# Antibody substitutions against a Thermodesulfatator Se/S carrier-like protein

The target was the putative Se/S carrier protein-like domain-containing protein from Thermodesulfatator.

Target sequence: MKVILLFPSIHYVLKAEKILKKEGVNLDLVPVPKEISSDCGMALEIKKDDLPLALKTLASKNLKPSSCQEKTPQGYQEVIL

Starting antibody Fv, numbered sequentially along each chain: VH: EVQLVESGGVLVKPGGSLKLSCAASGFDLNDYFISWVRQTPEKRLEWVATIFARVNVTYYTDDVKGRFTVSRDNARNNLFLQMSHLRSEDTGIYYCSRATDELALDFWGRGTTLTVSS VL: DIQMTQSPTSLSVSVGETVTITCRISENTENFLAWYQQKEGKSPQLLVYAASNLEDGVPSRFSGSGSGTQYSLKINSLQSEDFGNYYCQHYLNFPATFGGGTKVEIK

All structures, and every effect on binding, were computed rather than measured.

## The light-chain loops and CDR-H2

The first design, light-chain Tyr91Ile/Leu92Ile in CDR-L3, was predicted to leave stability about unchanged and was not kept. Tyr91 had packed against target His11 and made a backbone hydrogen bond to it, whereas Ile91 only grazed it. Ile92 settled against target Ser9 and heavy-chain Glu102 gained a backbone hydrogen bond to His11, perhaps compensating.

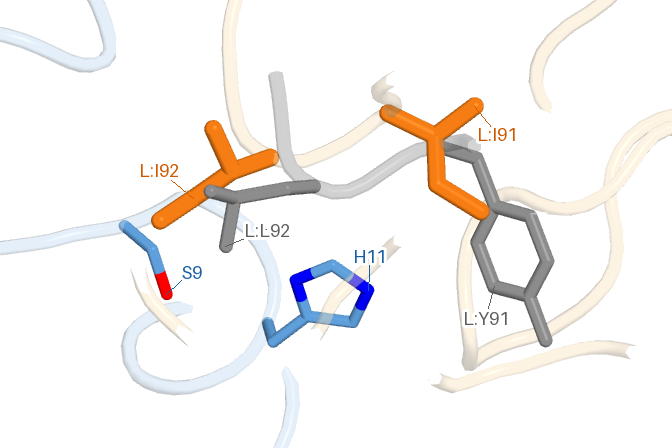
Light-chain Tyr91Ile/Leu92Ile beside target Ser9 and His11, with old side chains gray, new ones orange and target residues blue. The close-ups each come from a single predicted structure, whose polar contacts are dashed; the text counts only contacts that most of the models share.

Heavy-chain Arg54Met with light-chain Phe94Val was expected to hurt binding badly. In CDR-H2, Arg54 had formed a salt bridge with target Glu17 while lying near the like-charged Lys21. The variant could not be placed reliably on the target, so its contacts were unknown.

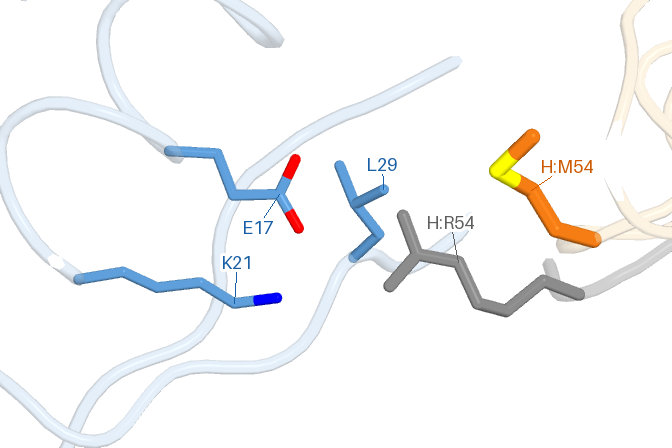
Heavy-chain Arg54Met with target Glu17, Lys21 and Leu29.

Light-chain Phe94Val alone was predicted to destabilize the complex, though less severely, suggesting that Arg54Met had added damage of its own. Both phenylalanine and valine merely brushed target Ile10, so the contacts did not explain the loss.

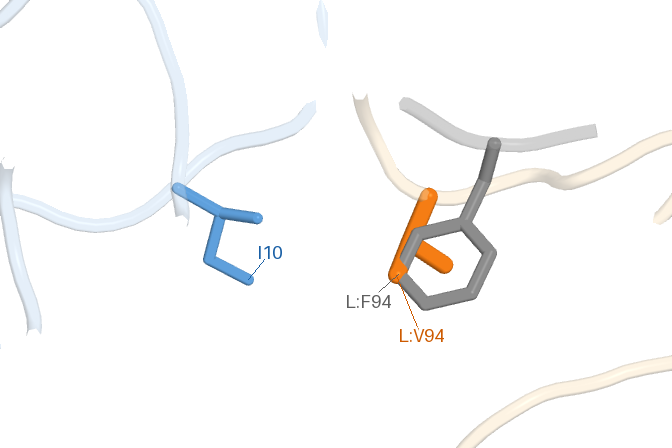
Light-chain Phe94Val near target Ile10.

Pairing heavy-chain Tyr59Ile with light-chain Glu30Trp was expected to hurt. Position 59 traded packing against target Cys40 for Met42, and Trp30 in CDR-L1 lost the glutamate's hydrogen bond to target Tyr12. Heavy-chain Phe33 also slipped off target Ile10 and Met42, another possible cost.

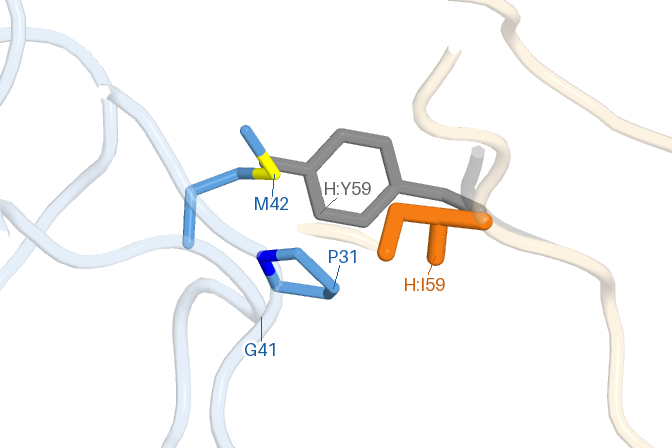
Heavy-chain Tyr59Ile with target Pro31, Gly41 and Met42, the old binder overlaid on the new pose.

Heavy-chain Val57Leu/Asp101Trp was predicted to destabilize the complex. The longer Leu57 kept target Met42 but exchanged Pro31 for Cys40, while nearby heavy-chain Val55 lost much of its packing. In CDR-H3, the uncharged Trp101 could not keep the aspartate's salt bridge to target Lys18. Either substitution could have been responsible, and the starting sequence remained the baseline.

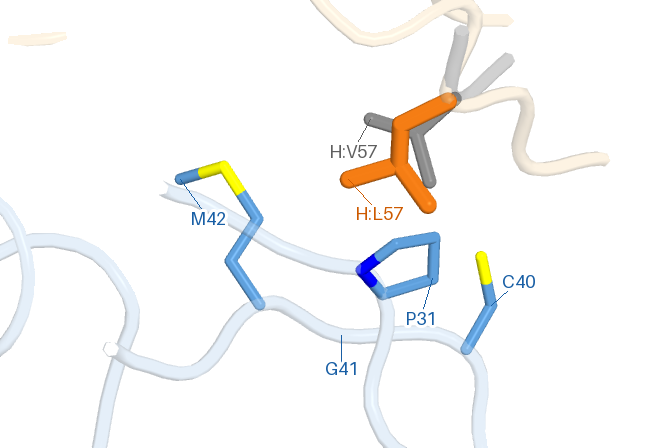
Heavy-chain Val57Leu with target Pro31, Cys40, Gly41 and Met42.

## CDR-H1

Heavy-chain Asp31Glu was expected to help, and it entered the baseline. The substitution lengthened the side chain while preserving its charge. Neither residue touched the target consistently, leaving the gain unexplained.

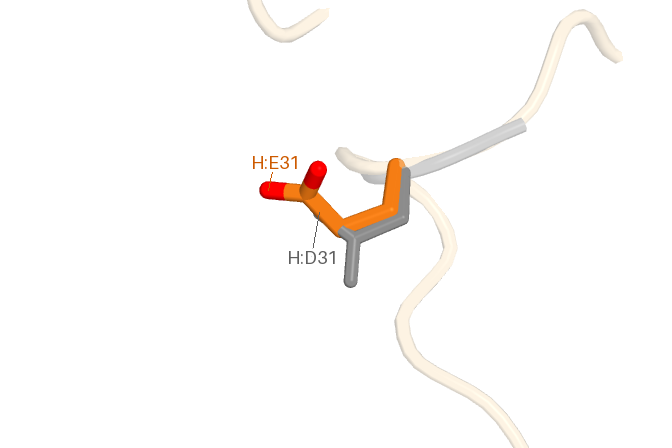
Heavy-chain Asp31Glu, with no target residue close enough to draw.

Against this baseline, heavy-chain Phe33Tyr/Leu103Gln was predicted to destabilize the complex severely. Phe33 had covered target Ile10, Leu14 and Met42, but tyrosine held only Ile10. In CDR-H3, Gln103 gave up the leucine's packing against target Ile10 and His11. Both substitutions brought polar groups to a largely nonpolar surface, a plausible mismatch.

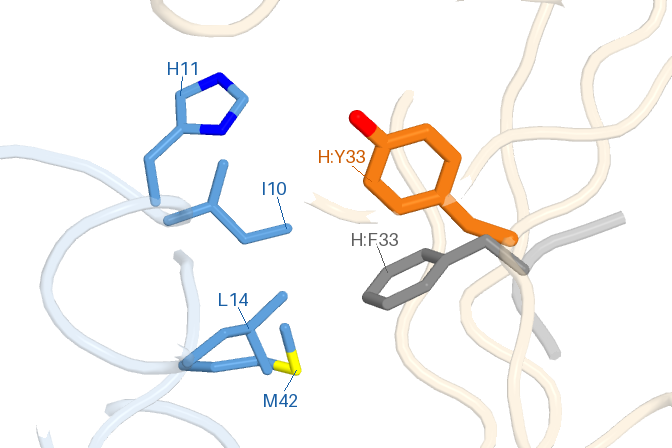
Heavy-chain Phe33Tyr with target Ile10, His11, Leu14 and Met42.

Heavy-chain Phe33Leu with light-chain Leu92Phe was expected to hurt. Leu33 hardly reached target Ile10 and Leu14 and lost Met42, while Phe92 leaned against target Ser9. Hydrophobicity without the ring's breadth may have been insufficient at position 33, although Phe92 could also have contributed.

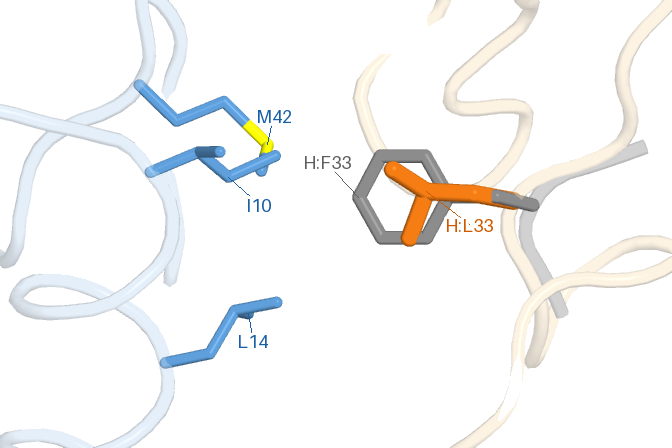
Heavy-chain Phe33Leu with target Ile10, Leu14 and Met42.

## The light chain around target His11

Light-chain Phe32Tyr/Leu92Ser was predicted to stabilize the complex and was carried forward. Tyr32 in CDR-L1 preserved the ring's packing against target His11, and Ser92, like leucine, only skimmed the target. A small polar residue may have suited this edge better. Heavy-chain Tyr59 gained packing against target Ile10, while heavy-chain Arg54 lost both its salt bridge to target Glu17 and its proximity to Lys21, suggesting that this bridge was dispensable.

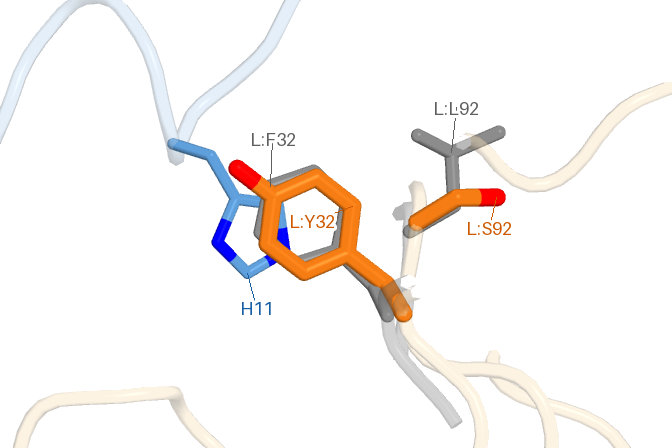
Light-chain Phe32Tyr/Leu92Ser beside target His11.

Light-chain Tyr32Phe/Ser92Phe was expected to hurt greatly. Position 32 still lay against target His11, Phe92 added packing against target Ser9, and heavy-chain Arg54 regained its salt bridge along with its like-charged neighbor. Added contact therefore did not mean better predicted binding.

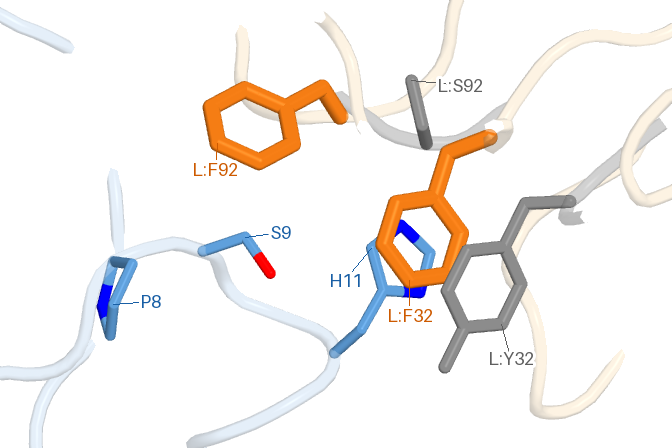
Light-chain Tyr32Phe/Ser92Phe with target Pro8, Ser9 and His11.

For light-chain Tyr32Leu/Ser92Tyr, the prediction was strong destabilization. Leu32 still met target His11 and Tyr92 reached Ser9, but His11 lost its packing with heavy-chain Leu103 and its backbone hydrogen bond with light-chain Tyr91. Adding a ring at 92, removing one at 32, or both may have disturbed the fit around the histidine.

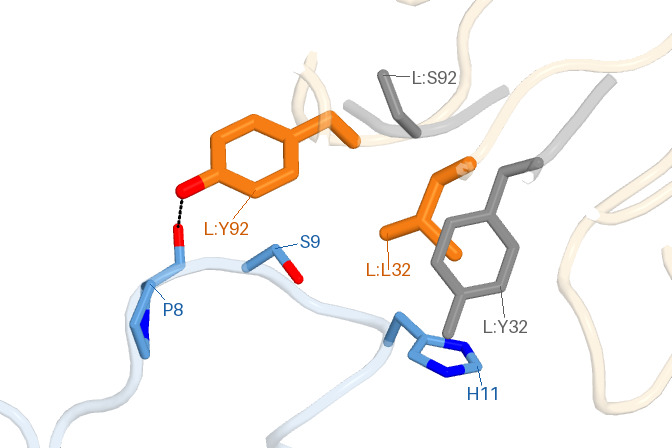
Light-chain Tyr32Leu/Ser92Tyr with target Pro8, Ser9 and His11.

## The heavy-chain loops and CDR-L3

Heavy-chain Phe52Ala/Ala53Lys in CDR-H2 was expected to help and joined the baseline. Despite its small size, Ala52 retained contact with target Met42. Where Ala53 had made no lasting contact, Lys53 formed a salt bridge with the target's helical Glu17 and rested against Leu29 on a strand. Lysine's charged tip and nonpolar stem plausibly suited that pair, though the substitutions were not tested separately. Heavy-chain Tyr59 also gained a hydrogen bond to the backbone of target Cys40.

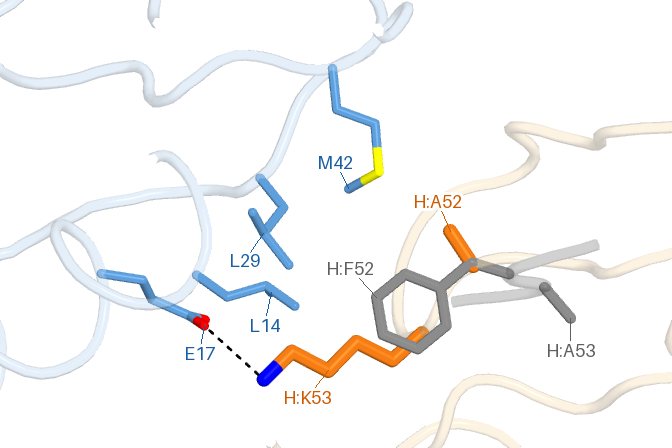
Heavy-chain Phe52Ala/Ala53Lys with target Leu14, Glu17, Leu29 and Met42.

Combining heavy-chain Phe33Gly with light-chain Tyr91Ser was predicted to destabilize the complex drastically. No dependable binding arrangement emerged, probably because the design removed the rings that had covered target Ile10, Leu14, Met42 and His11.

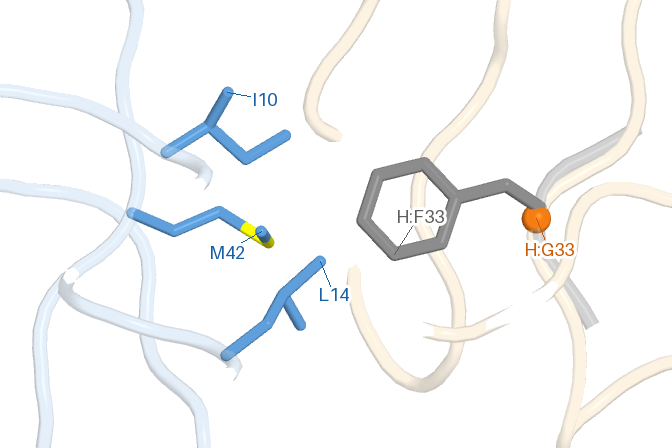
Heavy-chain Phe33Gly with target Ile10, Leu14 and Met42.

Heavy-chain Tyr59Phe with light-chain Ser92Asp was expected to hurt. Lacking a hydroxyl, Phe59 lost the hydrogen bond to target Cys40 and packed against Ile10 instead. Asp92 placed a charge near target Ser9 and His11 with little contact. Either change might have accounted for the decline.

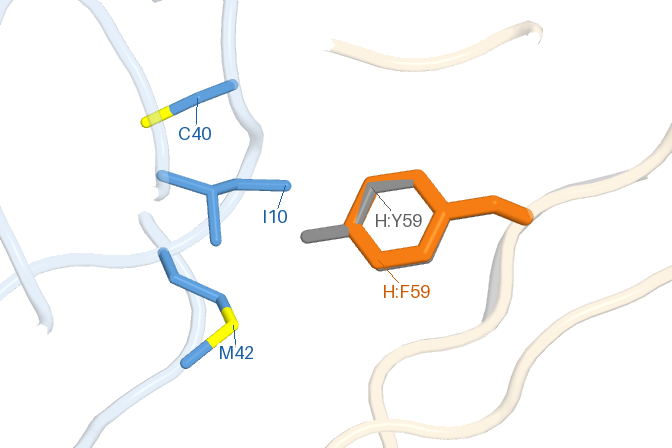
Heavy-chain Tyr59Phe with target Ile10, Cys40 and Met42.

Heavy-chain Lys53Leu/Glu102Thr was predicted to destabilize the complex sharply, leaving the baseline in place. Leu53 lost both the salt bridge to target Glu17 and the packing against Leu29, and heavy-chain Tyr59 lost its hydrogen bond. Position 102 only grazed target His11 before and after, making removal of the lysine the likelier, though unproven, cause.

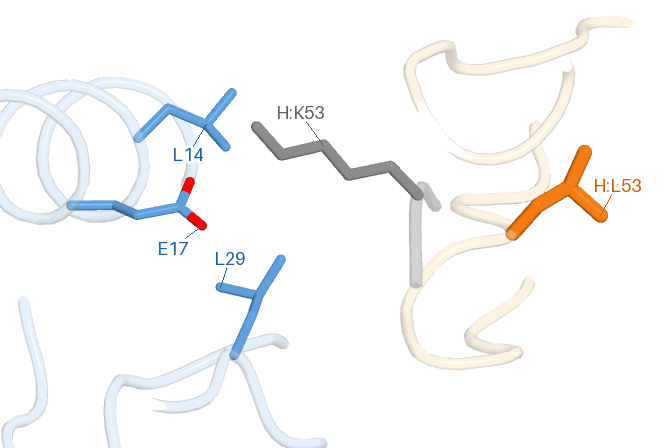
Heavy-chain Lys53Leu with target Leu14, Glu17 and Leu29.

## The whole interface

The best design combined heavy-chain Asp31Glu/Phe52Ala/Ala53Lys with light-chain Phe32Tyr/Leu92Ser. Its interface was modelled confidently, and it was predicted to bind far better than the start.

Final sequence: VH: EVQLVESGGVLVKPGGSLKLSCAASGFDLNEYFISWVRQTPEKRLEWVATIAKRVNVTYYTDDVKGRFTVSRDNARNNLFLQMSHLRSEDTGIYYCSRATDELALDFWGRGTTLTVSS VL: DIQMTQSPTSLSVSVGETVTITCRISENTENYLAWYQQKEGKSPQLLVYAASNLEDGVPSRFSGSGSGTQYSLKINSLQSEDFGNYYCQHYSNFPATFGGGTKVEIK

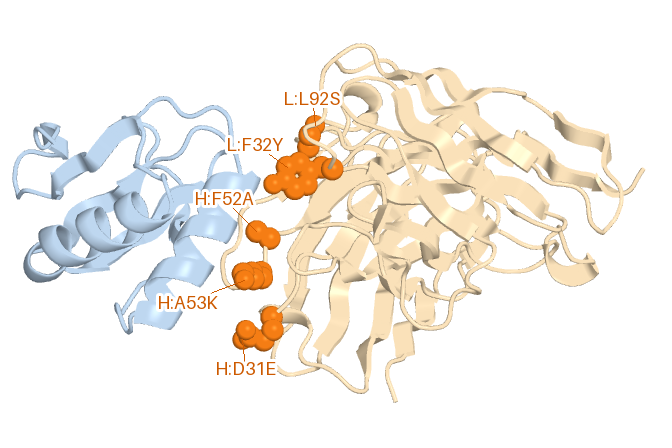
The final complex, with the target pale blue, the binder pale orange and side chains that differ from the start as orange spheres.

The predictions favored nonpolar cover for target Ile10, Leu14 and Met42, centered on heavy-chain Phe33 and Leu103, with heavy-chain Ala52, Val55 and Val57 along the target's strands. Around target His11, they favored the rings of light-chain Tyr32 and Tyr91, although isoleucine at 91 was tolerated in one pairing, and a small, neutral serine at light-chain 92. The preferred heavy-chain polar contacts were Lys53 to target Glu17 and Tyr59 to the backbone of target Cys40. Heavy-chain Glu31 and Arg54 were also favored, for unclear reasons.

Although most evidence came from paired substitutions, the predictions argued against shrinking heavy-chain Phe33 or light-chain Phe94, adding polarity over the nonpolar patch, putting a ring or negative charge at light-chain 92, and removing the charge of heavy-chain Lys53 or the hydroxyl of heavy-chain Tyr59.